Side-chain substitutions in a minibinder against a nucleoside phosphorylase

The target was a pyrimidine/purine nucleoside phosphorylase from Gallionellaceae: MSDKFDNVSVGKKANVFFDGKCVSHSVYFSDGSRKTCGVILPDSQLTFNVGAPELMEITCGECSVKVAGESAFKTYAAGSSFKVAGNSSFEIRTGAEAVDYVCSFG

The starting design was a 92-residue minibinder: GLPTVPILREAARDPALRQAVVEALRRLARSRKEVAEVMEAHDFGSGANFYEPREGQRLLRSPEFRRAFVRELRRVLRERGLSEELADRLEQ

In silico complex, binder last:
Amino acid sequence: MSDKFDNVSVGKKANVFFDGKCVSHSVYFSDGSRKTCGVILPDSQLTFNVGAPELMEITCGECSVKVAGESAFKTYAAGSSFKVAGNSSFEIRTGAEAVDYVCSFG
Amino acid sequence: GLPTVPILREAARDPALRQAVVEALRRLARSRKEVAEVMEAHDFGSGANFYEPREGQRLLRSPEFRRAFVRELRRVLRERGLSEELADRLEQ
Repeated sequence: MSDKFDNVSVGKKANVFFDGKCVSHSVYFSDGSRKTCGVILPDSQLTFNVGAPELMEITCGECSVKVAGESAFKTYAAGSSFKVAGNSSFEIRTGAEAVDYVCSFG
Repeated sequence: GLPTVPILREAARDPALRQAVVEALRRLARSRKEVAEVMEAHDFGSGANFYEPREGQRLLRSPEFRRAFVRELRRVLRERGLSEELADRLEQ
């Protein structure tokens, strides 16, 4: 089912960033991989600096994202995704509504 | 403190300073498990976001940790021929 993960472990402790503007939980799969499922609150303008390469999938809402080295912000709505190279960054901006995401690493 | 996070956030706009901060944190992580855990455990994990997770901010509020971090950062800045101004500001 595309809207749920089956047979996973969920980290009980929340990941809290930017004074609570971004909150997620880690999800652990049987193959040892990890993803995070998170929410970015409305009216947020956050810069994330990325270590390992990441895939960001937007699952609810709409945001604007500028990846470092690109000239402009692009809009990403639910069902869309963007990749960020390792050792890079991106700025993400939310409007009046919160945005849900799934982040995959590697 | 409070000035530490804004200073590091501003410095991260410069790739050379961002990479120096990450390297300093990597060196600390070799002997400090709590640093390694912050760098590995969270979304967007790397030393470059160290000051945004609450656990990283908690460590940066410790004067002992800040001194250790600034000491490593200064070494990295010197090794790379970069200005030590960032380290000076973080000591204030």

The site comprised target strand residues N15–F17, R34, T47–V50, E54, N87, S88 and F105, with loop residues K13, A14, F18, G51 and A52. The binder met it through residues 42–53, a loop, and the helices nearby. All structures and binding outcomes here were predicted by computer, not measured. Each step altered the baseline, the best design so far; residues belong to the binder unless assigned to the target.

1. N49Y, E52N and R54W came first. N49 had packed on target F48 and N49, while E52 and R54 had paired backbones with target F18 and V16. Predicted binding was far weaker. No reliable pose emerged; two bulky rings may have crowded these close contacts.

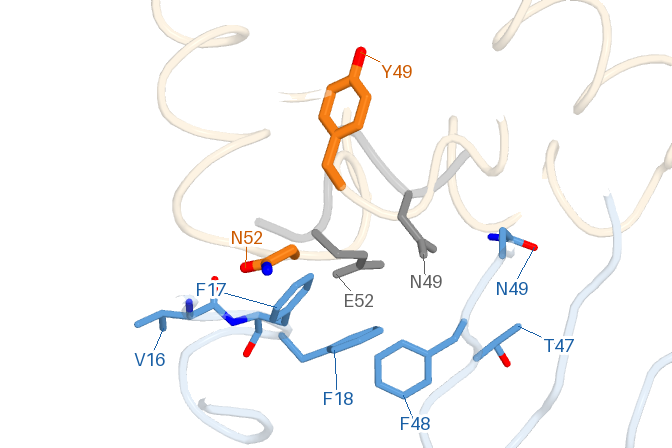
N49Y and E52N overlaid near target F17, F18, F48 and N49, with old side chains gray, new ones orange and target residues blue. Throughout, dashed lines are the polar contacts of just the one model drawn; the description keeps to bonds found in a majority of the models.

2. R26D, F44L and E52D changed a helix residue without lasting contact, a ring resting on target E54, and the partner of target F18. By the model, the variant was much less likely to bind. It could not be placed confidently, leaving the cause unclear.

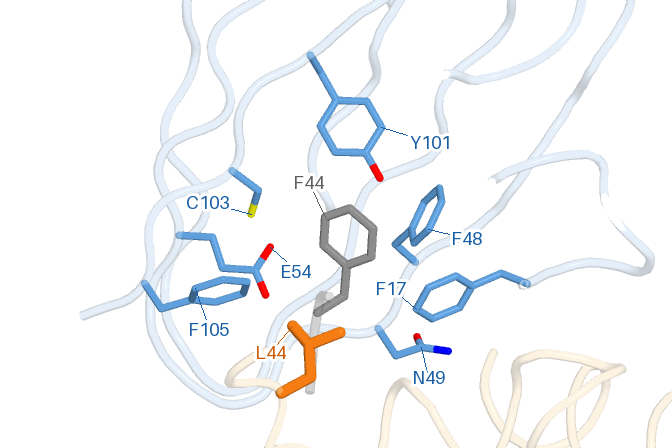
F44L overlaid near target F17, F48 and E54.

3. R18K and N49R replaced two residues that lay against target N49. Computed binding fell steeply, and the pose became uncertain. A long, charged arginine may have fitted poorly where the small amide had hydrogen-bonded to the target backbone.

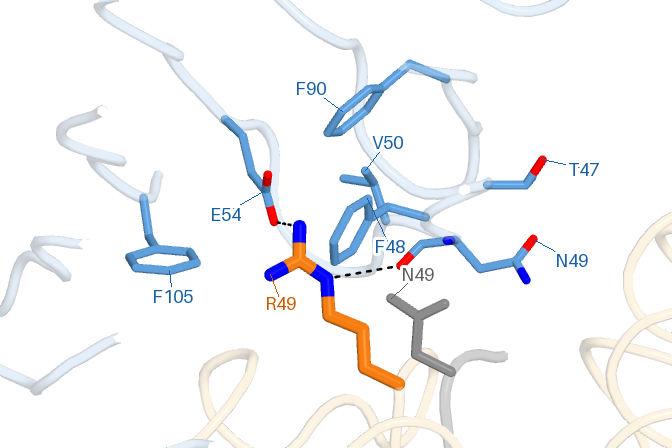
N49R with target F48, N49 and V50.

4. D43R, A48P and E55R altered contacts with target F17, N49 and K13, respectively. The design was predicted to bind far more weakly. Without a dependable pose, only chemistry suggested reasons: R55 could repel target K13, and proline lacks a backbone NH and restricts a loop.

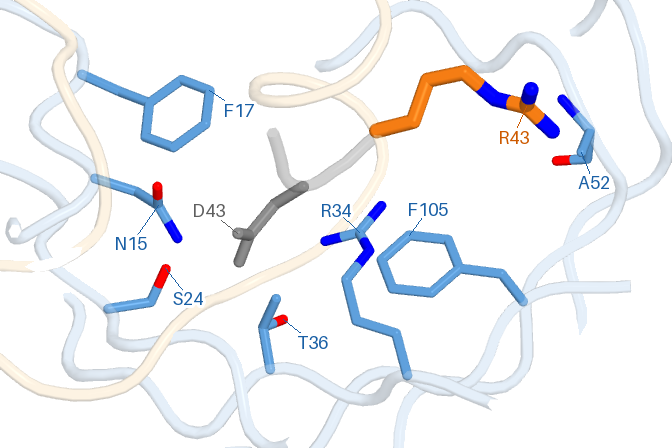
D43R overlaid near target N15, F17 and R34.

5. R18K, D43E and E52D preserved charge at residues touching target N49, F17 and F18, respectively. Predicted binding was again much weaker. No convincing complex formed, suggesting that length or shape mattered at one or more of these positions.

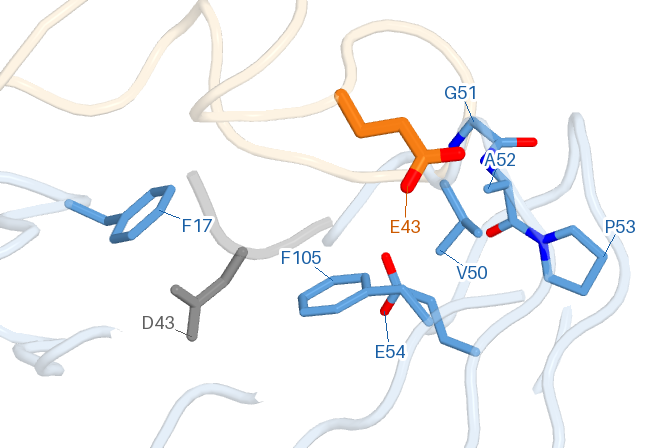
D43E overlaid near target F17, E54 and F105.

6. S46D, A48N and P53M all lay in the loop. S46 had grazed target V50 and G51, A48 had bonded through its backbone to target N49, and P53 had rested on target F17. Computed binding rose sharply, and this became the baseline. N48 and M53 kept those contacts, whereas D46 had no steady partner. A41 and D43 gained hydrogen bonds to target N15, and H42 to target R34, although E55 lost its salt bridge. Removing proline perhaps let the loop resettle, but no substitution was tested alone.

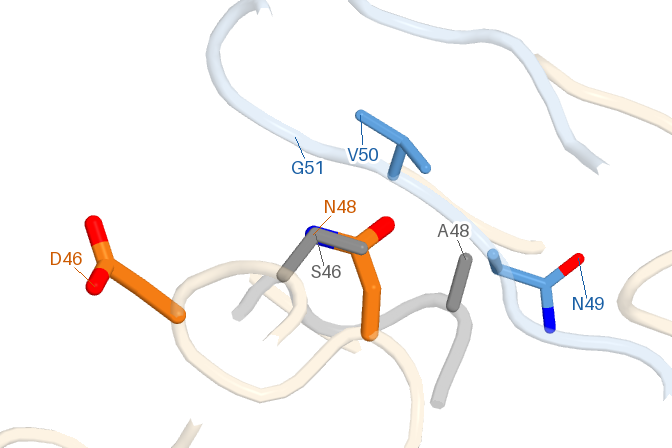
A48N and S46D with target N49, V50 and G51.

7. D43H and N49Y followed. D43 now hydrogen-bonded to target N15, S24, T36 and Y101, and N49 lay against target F17, F48 and N49. Predicted binding was weaker. Y49 retained the contacts, but H43 only brushed target R34, and the backbone bonds from A41 and N48 disappeared. The rings may have displaced the loop.

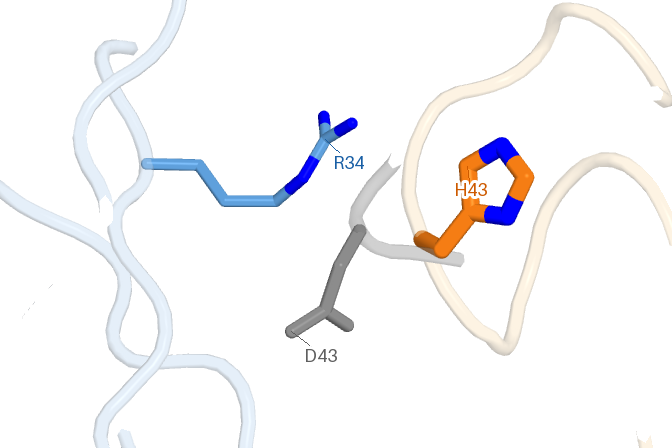
D43H in an overlay with target R34.

8. D43G removed that same hydrogen-bonding side chain, and L77E changed a helix residue without steady target contact. The variant was predicted to bind more tightly and became the baseline. G43 lightly touched several residues, including target F17, R34 and E54, while E77 remained unengaged. The aspartate's bonds were thus dispensable; glycine may have eased the fit or removed repulsion from target E54, though E77 could have contributed.

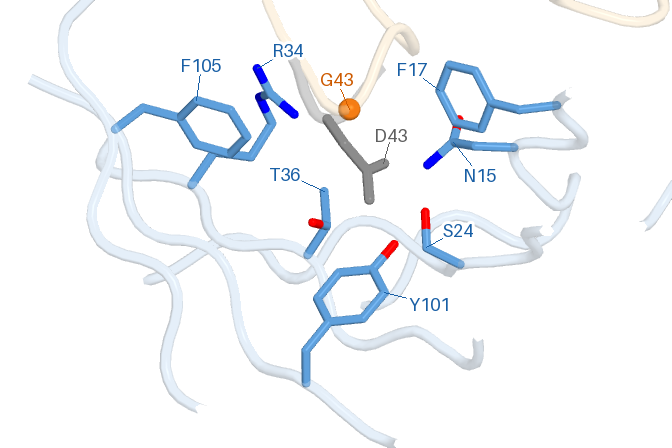
D43G with target N15, F17, R34 and T36.

9. V22A and F44A shortened two hydrophobic side chains. V22 had no regular target partner, but F44 now nestled among target F17, F48, M56, F90, Y101 and C103. Computed binding went down. Neither alanine held a contact, and H42 lost its bond to target R34, although D46 reached the backbone of target G51. Lost burial was one possible cause, and poorer packing within the binder another.

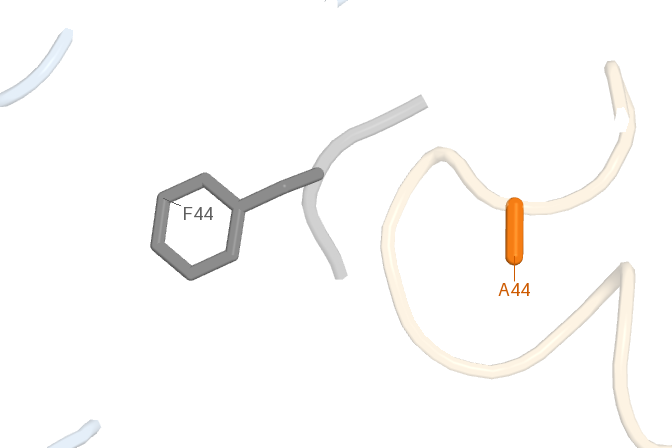
F44A in an overlay, with no target residue near enough to draw.

10. F44A returned with H42S and Q57H. Besides the buried ring, this replaced H42, which touched target F17 and bonded to R34, and Q57, which skimmed target D19. The model made this design more likely to bind, and it became the baseline. A44 packed on target F105, G43 bonded through its backbone to target R34, and D46 bonded to the backbone of target A52. S42 and H57 made little or no contact. The effect of F44A apparently depended on its companions, with the smaller S42 perhaps permitting a different loop fit.

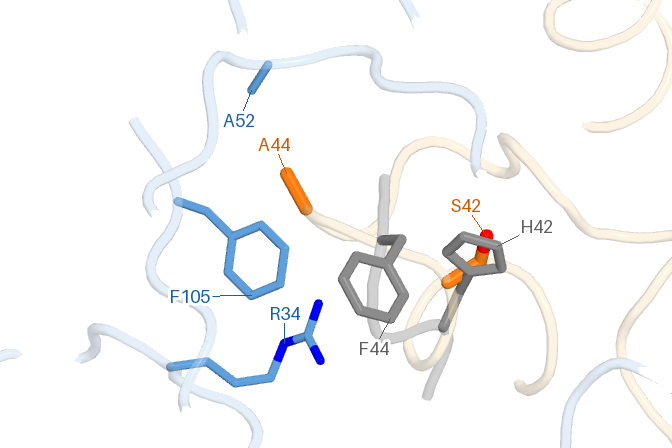
F44A and H42S in an overlay with target R34, A52 and F105.

11. R18K, S42A and R54M were combined. R18 touched target N49 and bonded to the backbone of target N87, S42 grazed target R34, and R54 bonded to the backbone of target A14. Predicted binding was far weaker. M54 still paired with target V16, but both arginines' bonds were lost, as were those from Q19 to target N87 and Y51 to target N49. Lysine and methionine probably could not reproduce arginine's hydrogen-bonding geometry.

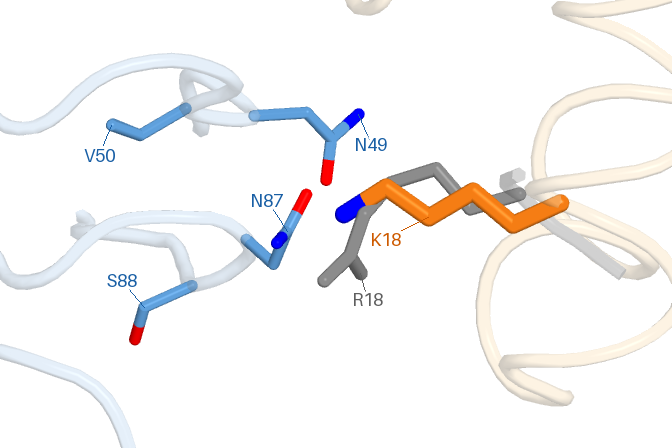
R18K with target N49, N87 and S88.

12. A12I, R18Q and A41E changed that same R18 and two helix alanines, lying loosely by target N49 and by target N15, F17 and R34. Computed binding dropped greatly. E41 formed a salt bridge with target K13, but both R18's and Q19's bonds to target N87 vanished, a loss that may have outweighed it.

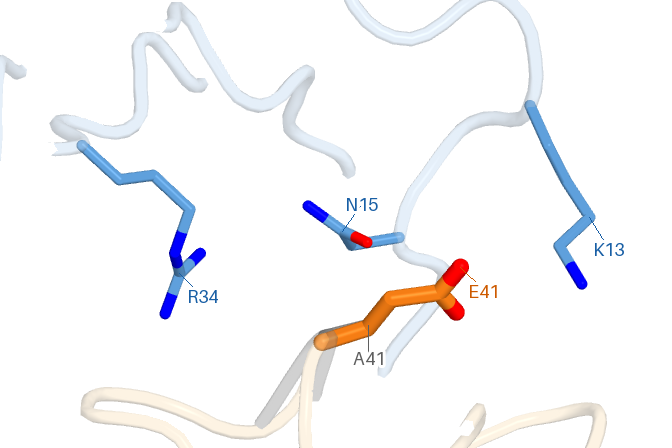
A41E with target K13, N15 and R34.

13. A44Y, N48S and N49P replaced loop residues touching target F105, target N49 and the target F17/F48/N49 patch, respectively. The variant was much less likely to bind, by the model. Y44 reached the aromatic cluster and S48 bonded to target N49, but P49 kept only target F17, and G43 and Q19 lost their bonds. Proline's inability to donate a hydrogen bond plausibly contributed.

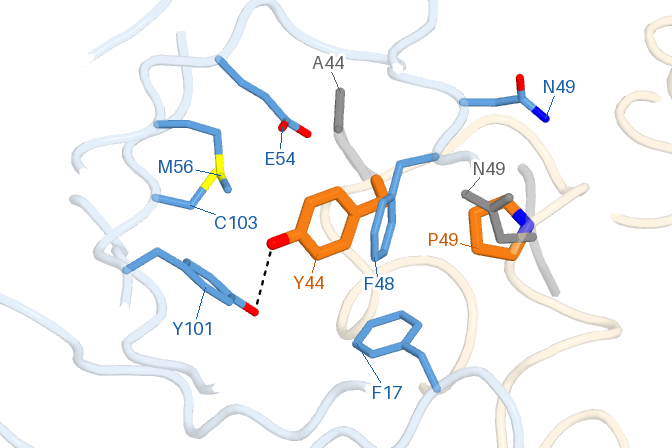
A44Y and N49P in an overlay with target F17, F48 and N49.

14. R18L, E40W and M53I altered the arginine bonded to target N87, a glutamate grazing target R34, and the methionine on target F17. The design was predicted to bind more weakly. W40 engaged target R34, I53 added target N15, and L18 still touched target N49. The added packing seemingly failed to offset losing both bonds to target N87.

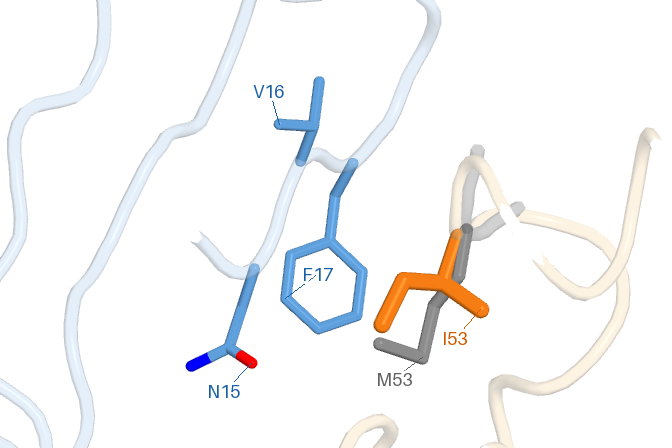
M53I with target N15, V16 and F17.

15. E40R, D46H and E55K removed three acids: one near target R34, one bonded to target A52, and one again salt-bridged to target K13. Predicted binding weakened drastically. No trustworthy pose remained, consistent with repulsion between the new positive charges and target R34 and K13.

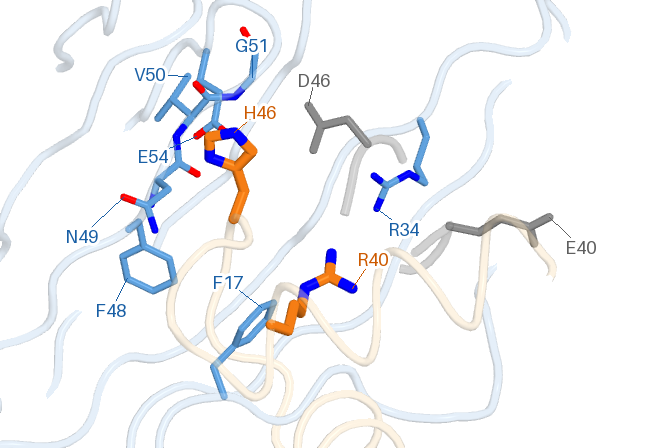
D46H and E40R overlaid near target R34, V50 and G51.

16. R18I, Q19V and E52R replaced both partners of target N87 and the residue paired with target F18. Computed binding went far down. R52 preserved the pairing, but I18 and V19 lost steady contact, and Y51 no longer bonded to target N49. Branched hydrocarbons presumably suited this polar patch poorly.

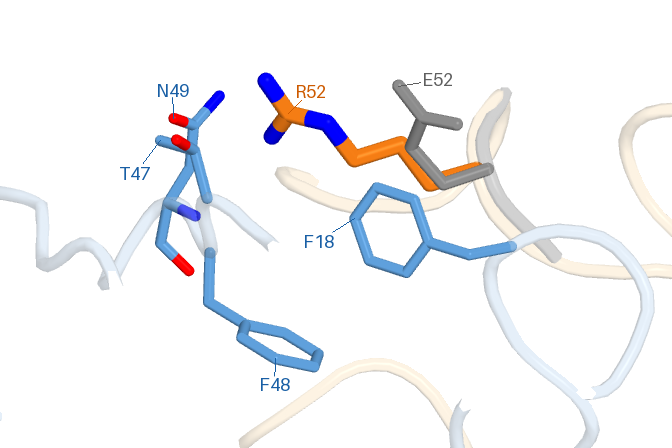
E52R with target F18, T47 and N49.

17. G43D, E52D and R54E changed residues whose backbones bonded to target R34, F18 and V16, respectively. The variant was predicted to bind far more weakly. Those bonds survived, but the bond to target A14 was lost and D43 lay near target E54, where like charges probably repelled.

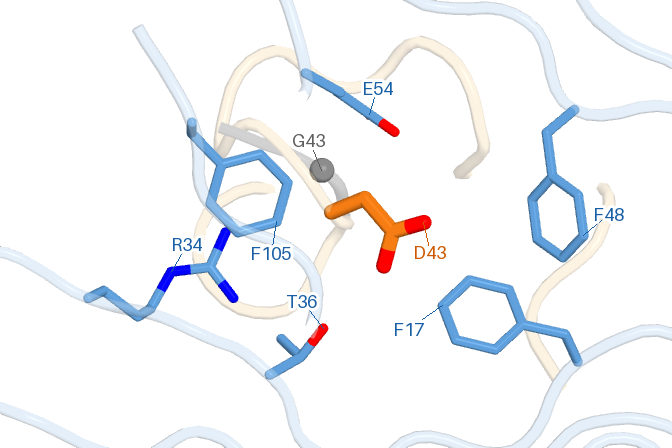
G43D with target R34, E54 and F105.

The best design was that of step 10, with a confidently modelled interface and far stronger predicted binding than the start. It carried H42S, D43G, F44A, S46D, A48N, P53M, Q57H and L77E.

Its sequence was: GLPTVPILREAARDPALRQAVVEALRRLARSRKEVAEVMEASGAGDGNNFYEMREGHRLLRSPEFRRAFVRELRRVERERGLSEELADRLEQ

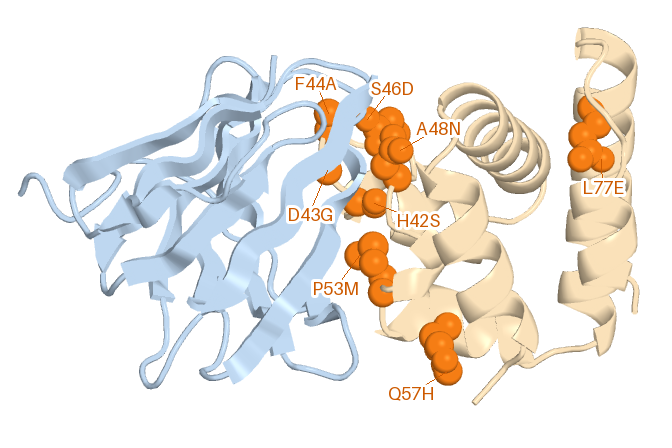
The final complex, with the target pale blue, the binder pale orange and substituted side chains as orange spheres.

Because substitutions always came in groups, preferences at single positions remained inferences. The predictions favored polar hydrogen-bonding groups around target N49 and N87, supplied by R18, Q19, N49 and Y51. They also favored backbone pairing from E52 and R54 to target F18 and V16, with arginine reaching target A14, hydrophobic M53 on target F17, and acidic E55 beside target K13. The loop fared best with small residues at 42–44, including glycine by target R34, followed by D46 and N48, although alanine at 44 succeeded only in combination. The changes to avoid, on these predictions, were replacing R18, N49, E52 or R54, introducing proline at 48 or 49, placing an acid at 43 near target E54, and setting positive charge against target K13 or R34.